The target is short-chain flavodoxin.

Target sequence: MIGMTYDMGYLPIILASNTGNTRTFISFIQEHTKRDLQVIEDFNNPFPNNNRLAIGSYTWGNGKIPKRLKEYLIENHLQLYGKEIFIFGSGNSVYPKFCGAVEGIKKICLDCGADVITAFKFEQRFNQQKLTEQELYNLIGSIKYWSR

Starting binder sequence: SEEEDEEGKEDGKEDVQILLEALKKGVSKEYVIEQLQNLIDGAESISDNPDAVEEYKEIARAALEEVKALQ

Computed backbone of the complex, before any changes:
């Protein structure tokens, strides 16, 4: 379709979810944007061509990126170039490499020439977080900027 | 392959040992049980090799039984 690659009013979230911890943050994102969100959990889907996307991931054990998500990003690394990316993820501070998947995804994105807007880490489920007023303000601001 | 089985064992031993040490440091028994069950349920996260995944699961299952038996 010539000249028809429009921003369709929704933004993709690439999500690796296991126990639902990471997914709980998506409700918070939706509360702070007027954009509809499209969650991609089946990595057989084509990589999104949107200029802005989010990537949410749990961390497996001590700092590991889920295998399927890592492969999806690497296989589509050329499509990461120039994108503005909001990274988020849950972890478990019992492990020394807390939220290591978030850091690993950030490194992949930066190495591929993406612009990482934020890399937000949280313990277990987002609804259990005790954020300061400043932390909450900054987080909401990042969501609003990403989803503009 | 035995090399791939050993990889799953090594990953499982590391993750499980961290959780068992957390129990000794006062993390609740119920939380550790939940985390061990999560390791079992999502072990495919570590590898496409089913033998490595099964070795990981075996390590986590053994630890889960051990923790459940604690007084």
């Amino acid at each position: 379709m010539i000249g028809m690659t429009y921003d369709m009013g929704y933004l993709p979230i690439i999500l690796a979810s296991n126990t639902g911890n990471t997914r709980t943050f998506i409700s918070f994102i939706q509360e702070h944007t007027k954009r509809d969100l499209q969650v991609i959990e089946d990595f057989n889907n084509p990589f999104p061509n949107n200029n802005r996307l989010a990537i949410g991931s749990y961390t497996w054990g001590n700092g590991k990126i889920p295998k399927r998500l890592k492969e999806y990003l690497i296989e589509n690394h050329l499509q990461l170039y120039g994108k503005e990316i909001f990274i988020f993820g849950s972890g478990n501070s019992v492990y020394p490499k807390f939220c290591g998947a978030v850091e690993g995804i950030k490194k992949i994105c930066l190495d591929c020439g993406a612009d990482v807007i934020t890399a937000f880490k949280f313990e277990q489920r987002f609804n259990q977080q005790k954020l300061t007023e400043q932390e909450l303000y900054n987080l909401i601001g990042s969501i609003k900027y990403w989803s503009r | 392959s035995e090399e791939e089985d050993e990889e799953g064992k090594e990953d499982g031993k590391e993750d499980v040992q961290i959780l068992l040490e957390a129990l000794k440091k006062g993390v609740s028994k119920e939380y550790v049980i939940e985390q061990l069950q999560n390791l079992i349920d999502g072990a495919e996260s570590i590898s496409d090799n089913p033998d490595a995944v099964e070795e990981y699961k075996e390590i986590a299952r053994a630890a889960l039984e051990e923790v459940k038996a604690l007084q």

All structures and binding changes here are computed predictions, not measurements.

Problem: How is the binder expected to fare with I18K in helix 1, plus L39Q and I46S in helix 2?

Solution: Binding is likely much impaired relative to the starting design, which remains the baseline. The binder's Ile18 rests against the target's Asn62, Tyr95 and Pro96, and its Leu39 and Ile46 against target Trp60. With all three made polar, the binder cannot be placed reliably. Lost hydrophobic packing is a plausible cause, though no single replacement can be blamed.

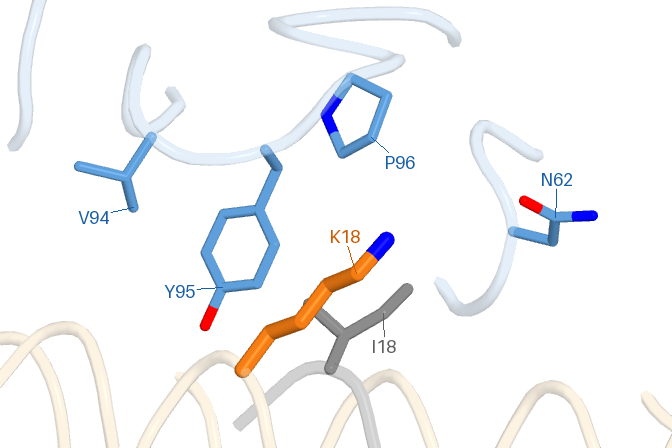
I18K, with the old side chain in gray, the new one in orange, and target Asn62, Val94, Tyr95 and Pro96 in blue. In every panel, a dashed line is a polar contact in that particular model; the text counts only contacts that most of the models share.

Problem: Does A22G, in helix 1, sacrifice binding strength?

Solution: Yes, predicted strength falls. The binder's Ala22 only grazes target Val94, and glycine keeps no steady contact. So small a contact may not explain the drop; glycine could also loosen the helix.

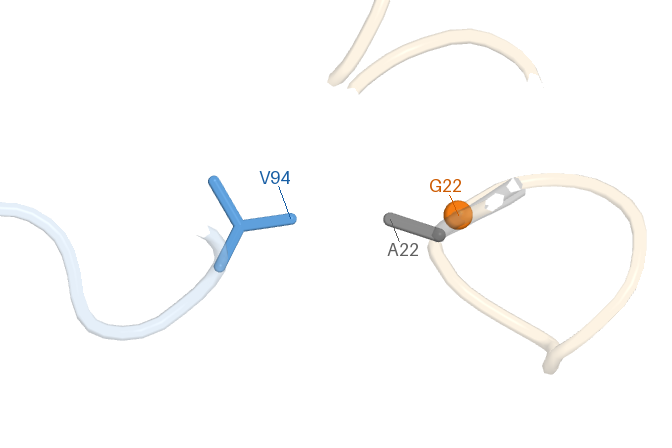
A22G beside target Val94.

Problem: How does binding shift, if at all, with D15E in helix 1, L39A in helix 2 and D48N in the following loop?

Solution: It is predicted to shift sharply downward. The binder's Asp15 lies against the target's Gly61 and Tyr95, hydrogen-bonds to its Asn62 backbone and forms a salt bridge with its Lys64. The variant has no dependable placement. Neutralizing binder Asp48 should ease repulsion from target Glu71, so suspicion falls on the longer acid at position 15 or the reduced cover that position 39 gives target Trp60.

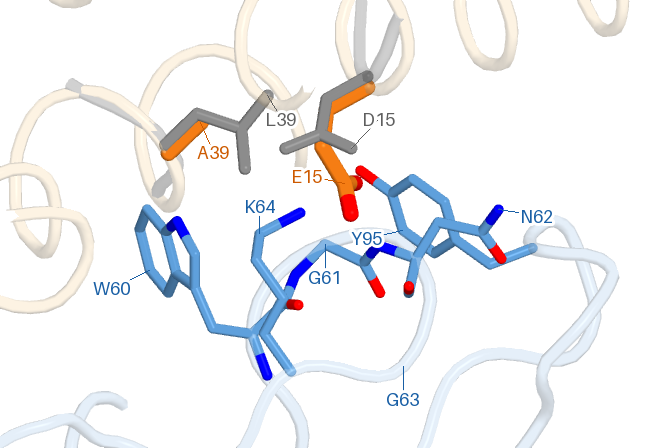
D15E and L39A overlaid on the baseline pose, with target Trp60, Asn62, Lys64 and Tyr95.

Problem: Would L19D, in helix 1, make the binder better?

Solution: Probably not; it looks far worse in the prediction. The binder's Leu19 nestles against target Val94 and Tyr95, and with aspartate no convincing complex forms. This step isolates one replacement, and it suggests that this hydrophobic patch cannot repay the cost of stripping water from a charge.

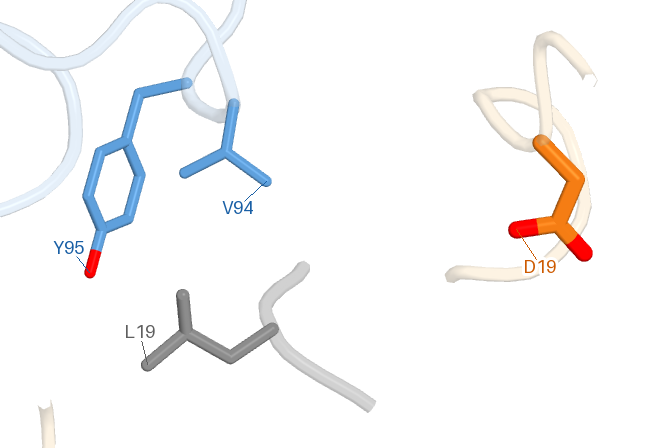
L19D overlaid on the baseline pose, with target Val94 and Tyr95.

Problem: What is the expected outcome of D15Y with Y31T, in helices 1 and 2?

Solution: Binding is likely far weaker than the baseline's. Binder Asp15 loses the charge that pairs with target Lys64, binder Tyr31 loses the phenol that hydrogen-bonds to target Asn92, and the variant's position is uncertain. A bulky ring may fit poorly beside target Gly61, but the two effects are not separated.

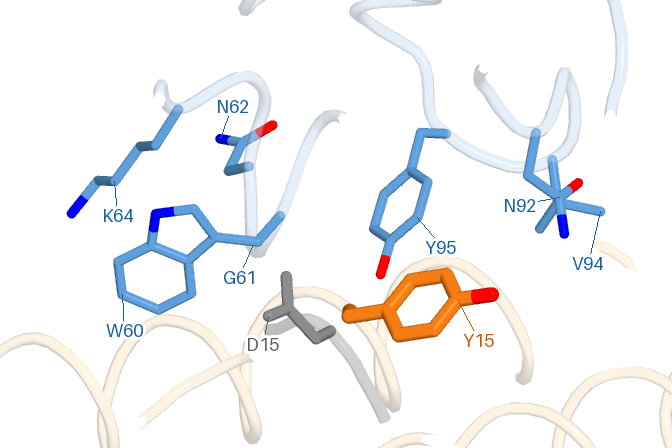
D15Y with target Trp60, Gly61, Asn62, Lys64 and Tyr95.

Problem: Does pairing D15L with A43L, in helix 2, cost binding strength?

Solution: Yes, a great deal of predicted strength is lost. Leucine cannot reproduce the polar contacts of binder Asp15, and binder Ala43, which just brushes target Trp60, becomes much larger. Crowding at either site is possible, but there is no trustworthy complex in which to check.

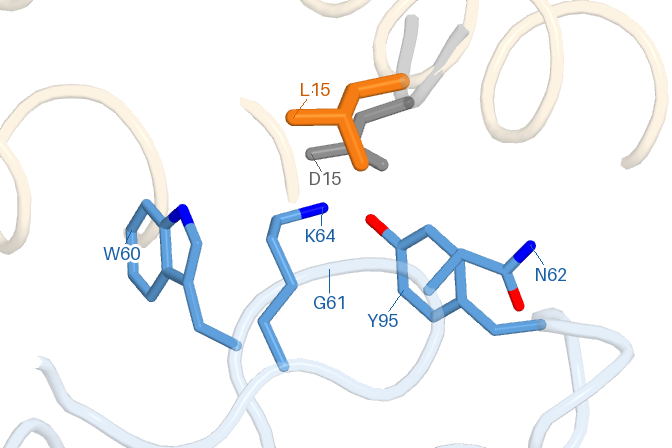
D15L overlaid on the baseline pose, with target Trp60, Gly61, Asn62, Lys64 and Tyr95.

Problem: Which way, if any, does binding move with D15N, A43V and, in helix 3, Y56Q?

Solution: Modelled binding moves steeply downward. The binder's Tyr56 both leans on and hydrogen-bonds to target Trp60, while the variant finds no clear seat. Removing that ring and adding a branched side chain at position 43 may spoil the fit around the tryptophan. This step cannot judge D15N alone.

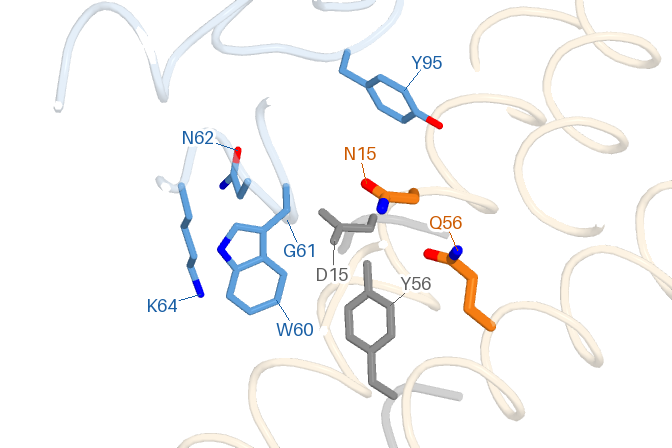
D15N and Y56Q with target Trp60, Gly61, Asn62, Lys64 and Tyr95.

Problem: Would L19F, with Y31D and N38Y in helix 2, improve the binder?

Solution: Probably not; predicted binding is far worse. In the baseline, binder Leu19 meets target Val94 and Tyr95, binder Tyr31 bonds to target Asn92, and binder Asn38 touches target Thr19. The two new rings may be too large for their sites, but the variant's placement is too doubtful to tell.

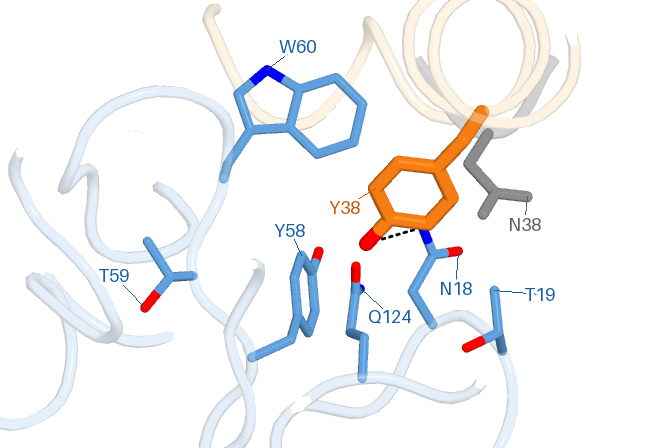
N38Y with target Asn18, Thr19, Tyr58 and Trp60.

Problem: How should a variant with L19F, A43M and Y56T, one in each helix, compare with the baseline?

Solution: Binding is likely impaired. The binder sits differently, with its Phe19 against target Ile74 instead of Val94 and Tyr95. Its Met43 and Thr56 make no lasting contact, whereas their predecessors both reach target Trp60. Together, these positions seem to help set the binder's orientation.

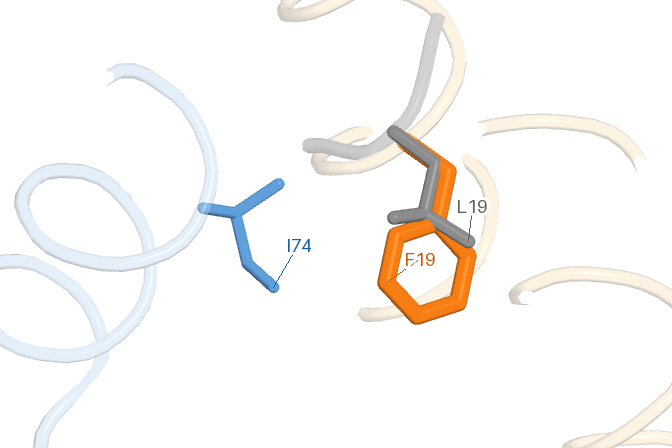
L19F with target Ile74, the old binder overlaid on the new pose.

Problem: Do Y31V and Q35E, both in helix 2, sacrifice binding strength?

Solution: No, predicted strength improves, and this variant becomes the baseline. Before, the binder's Tyr31 and Gln35 each hydrogen-bond to target Asn92. Val31 gives up its contact, but Glu35 keeps its bond and also packs against and hydrogen-bonds to target Tyr95. A carboxylate is a good acceptor for a tyrosine hydroxyl, which may help, although neither replacement is tested alone.

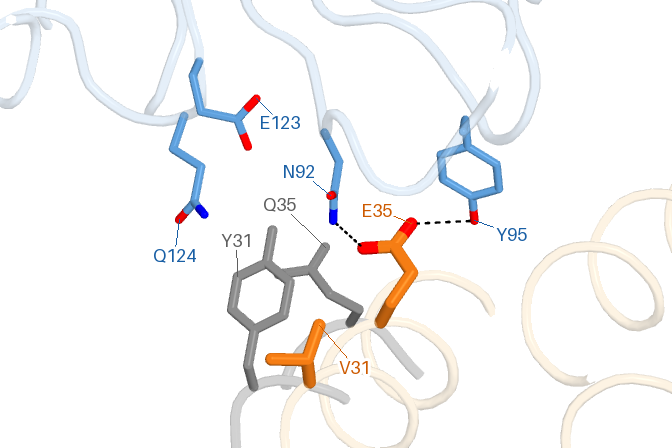
Q35E and Y31V with target Asn92, Tyr95, Glu123 and Gln124.

Problem: How does binding shift, if at all, with V53I in helix 3?

Solution: It shows no real shift in the prediction, so the baseline stays. Neither side chain makes steady contact with the target. The hydrogen bond from binder Tyr56 to target Trp60 disappears, apparently at little cost.

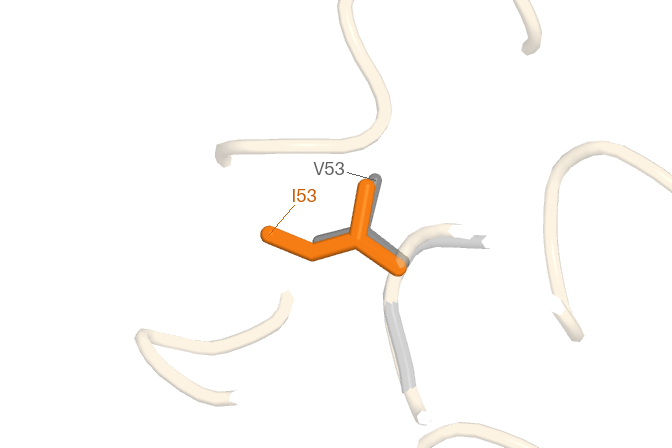
V53I, with no target residue near enough to draw.

Problem: Would D15A make the binder better?

Solution: Probably, yes; predicted binding improves, and the replacement is carried forward. Binder Ala15 rests on target Tyr95, giving up the aspartate's contacts with target Gly61, Asn62 and Lys64. Binder Asp11 takes over the Lys64 salt bridge, and new backbone hydrogen bonds link binder Asn38 to target Asn18 and binder Leu39 to target Trp60. Binder Tyr56 loses its hydrogen bond to that tryptophan. A small neutral residue may let the surfaces settle together more closely.

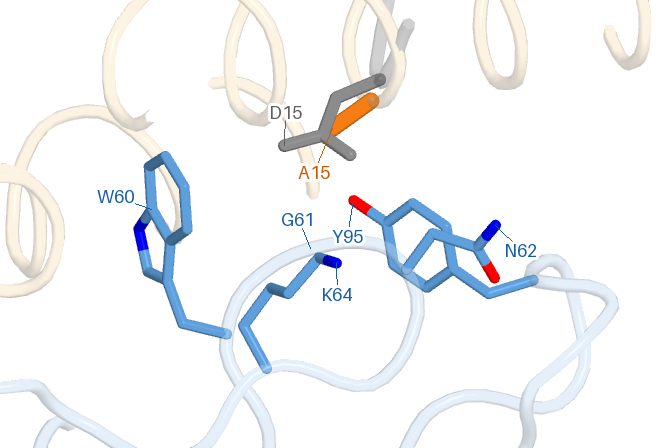
D15A with target Trp60, Gly61, Asn62, Lys64 and Tyr95.

Problem: What is expected of V53I on this new baseline?

Solution: Binding is likely comparable, and the binder keeps Val53. Again neither residue engages the target, so the extra carbon seems to add nothing at the interface.

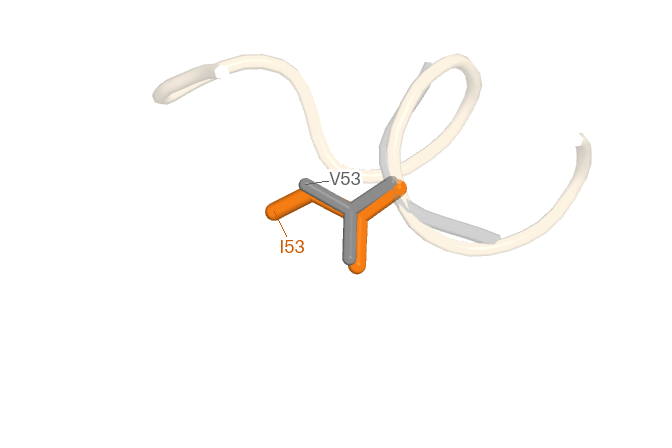
V53I, with no target residue within drawing range.

Problem: Do E10K and A15N in helix 1, with A63G in helix 3, give up binding strength?

Solution: No, computed strength rises, and all three join the baseline. Binder Asn15 retains alanine's contact with target Tyr95, adds target Gly61 and hydrogen-bonds to the target's Asn62 backbone, much like aspartate without the charge. Binder positions 10 and 63 have no steady contact before or after, so Asn15 is a tempting explanation, but it is not isolated.

Elsewhere the changes are mixed. Binder Ile46 gains packing against target Lys64, but binder Glu4 nears the like-charged target Glu71. Binder Glu14 loses its hydrogen bond to target Asn62, and binder Gly42 and Ser45 lose contacts with target Trp60.

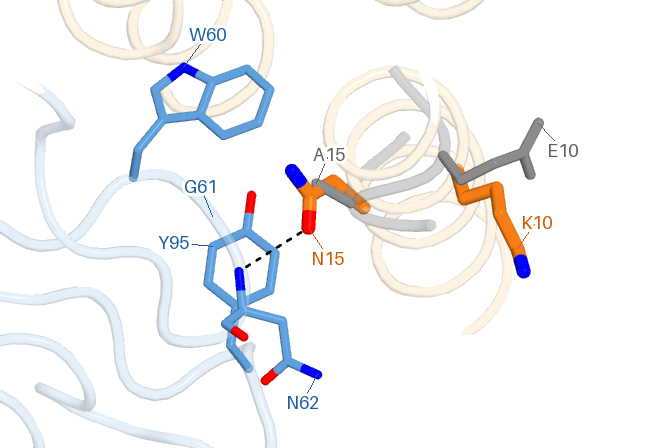
A15N and E10K with target Trp60, Gly61, Asn62 and Tyr95.

Problem: Where does binding go with G8Y, G12Q and N15M, all in helix 1?

Solution: It is predicted to fall sharply, and the baseline stands. Both binder glycines skim target Trp60, and Gly8 also skims target Lys64. Tyr8 now presses on target Trp60 and Lys67 and bonds to the latter's backbone, while Gln12 stays marginal. Met15 meets target Trp60, Gly61 and Tyr95 but lacks the hydrogen bond to target Asn62.

Binder Ile18 and Glu35 also lose packing against target Asn62 and Asn92 respectively, and the backbone bond between binder Leu39 and target Trp60 goes. The added bulk may be making new contacts at the expense of better ones.

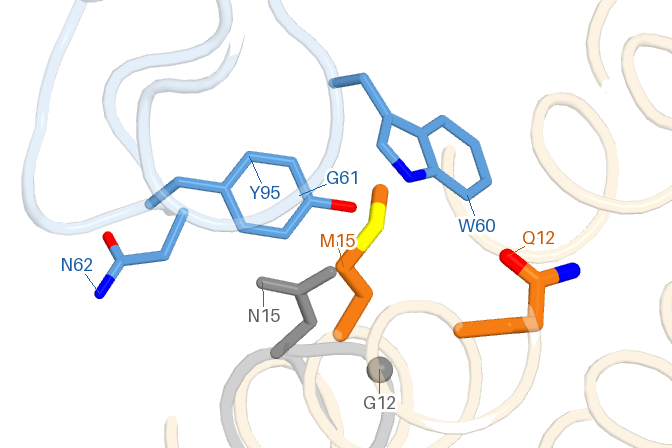
N15M and G12Q with target Trp60, Gly61, Asn62 and Tyr95.

Problem: Would L19I give a better binder?

Solution: Probably not; predicted binding looks unchanged, and leucine stays. Binder Ile19 holds target Tyr95 but releases target Val94, which binder Ala22 picks up. The patch appears to accept another aliphatic side chain of the same size.

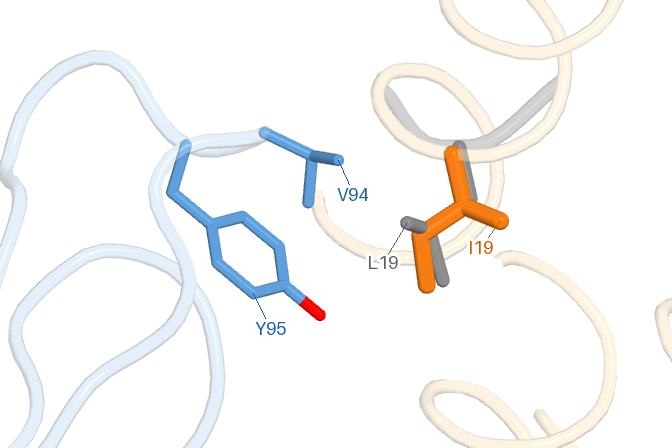
L19I with target Val94 and Tyr95.

Problem: What is the expected effect of L19Y, together with D41S and I46Y in helix 2?

Solution: Binding is likely much impaired relative to the baseline, which is retained. Binder Leu19 covers target Val94 and Tyr95, binder Ile46 lies against target Trp60 and Lys64, and binder Asp41 scarcely reaches target Asn18. The variant yields no credible arrangement, perhaps because the tyrosines overfill sites suited to aliphatic side chains.

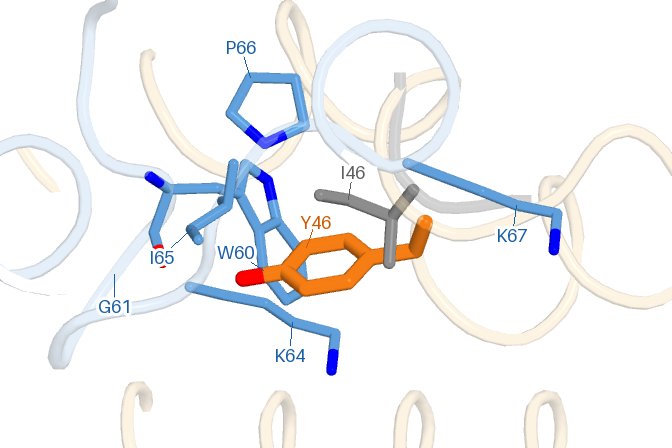
I46Y overlaid on the baseline pose, with target Trp60, Lys64, Pro66 and Lys67.

The best design comes from step 14 and differs from the start by E10K, D15N, Y31V, Q35E and A63G. It is predicted to bind far better than the starting design, with a confidently modelled interface.

Final binder sequence: SEEEDEEGKKDGKENVQILLEALKKGVSKEVVIEELQNLIDGAESISDNPDAVEEYKEIARAGLEEVKALQ

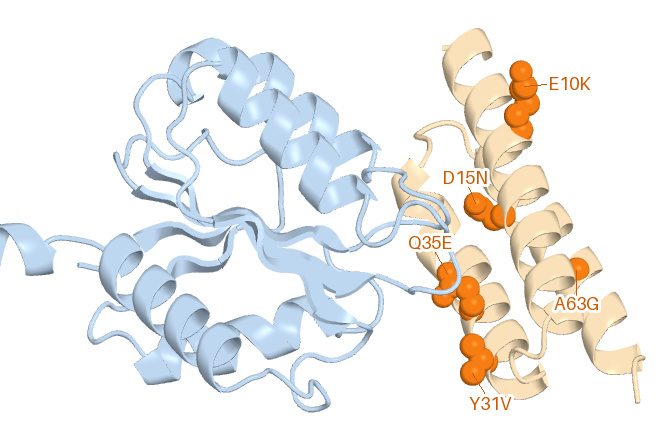
The whole final complex, with the target in pale blue, the binder in pale orange and side chains that differ from the start as orange spheres.

The predictions favor a binder that covers two hydrophobic patches on the target's loops with medium-sized aliphatic side chains. The binder's Ile18 and Leu19 serve the patch formed by target Val94, Tyr95 and Pro96, with isoleucine also tolerated at position 19. Its Leu39 and Ile46, joined by the aromatic Tyr56, surround target Trp60, though their importance is inferred only from combined replacements.

Around these patches, the favored binder has a small neutral residue at position 15, either alanine or an asparagine that reaches the target's Asn62 backbone. Its Glu35 links target Asn92 and Tyr95, its Asp11 pairs with target Lys64, and its helix 2 makes backbone hydrogen bonds with target Asn18, Tyr58, Trp60 and Lys67. Binder position 31 needs no steady target contact, and position 53 accepts valine or isoleucine.

The predictions disfavor aspartate at binder position 19 and glycine at 22. They also disfavor combinations that make the hydrophobic anchors polar or small, put aromatic rings at 19 and 46, or add bulk at 8, 12, 15 and 43, close to the target's Trp60 loop.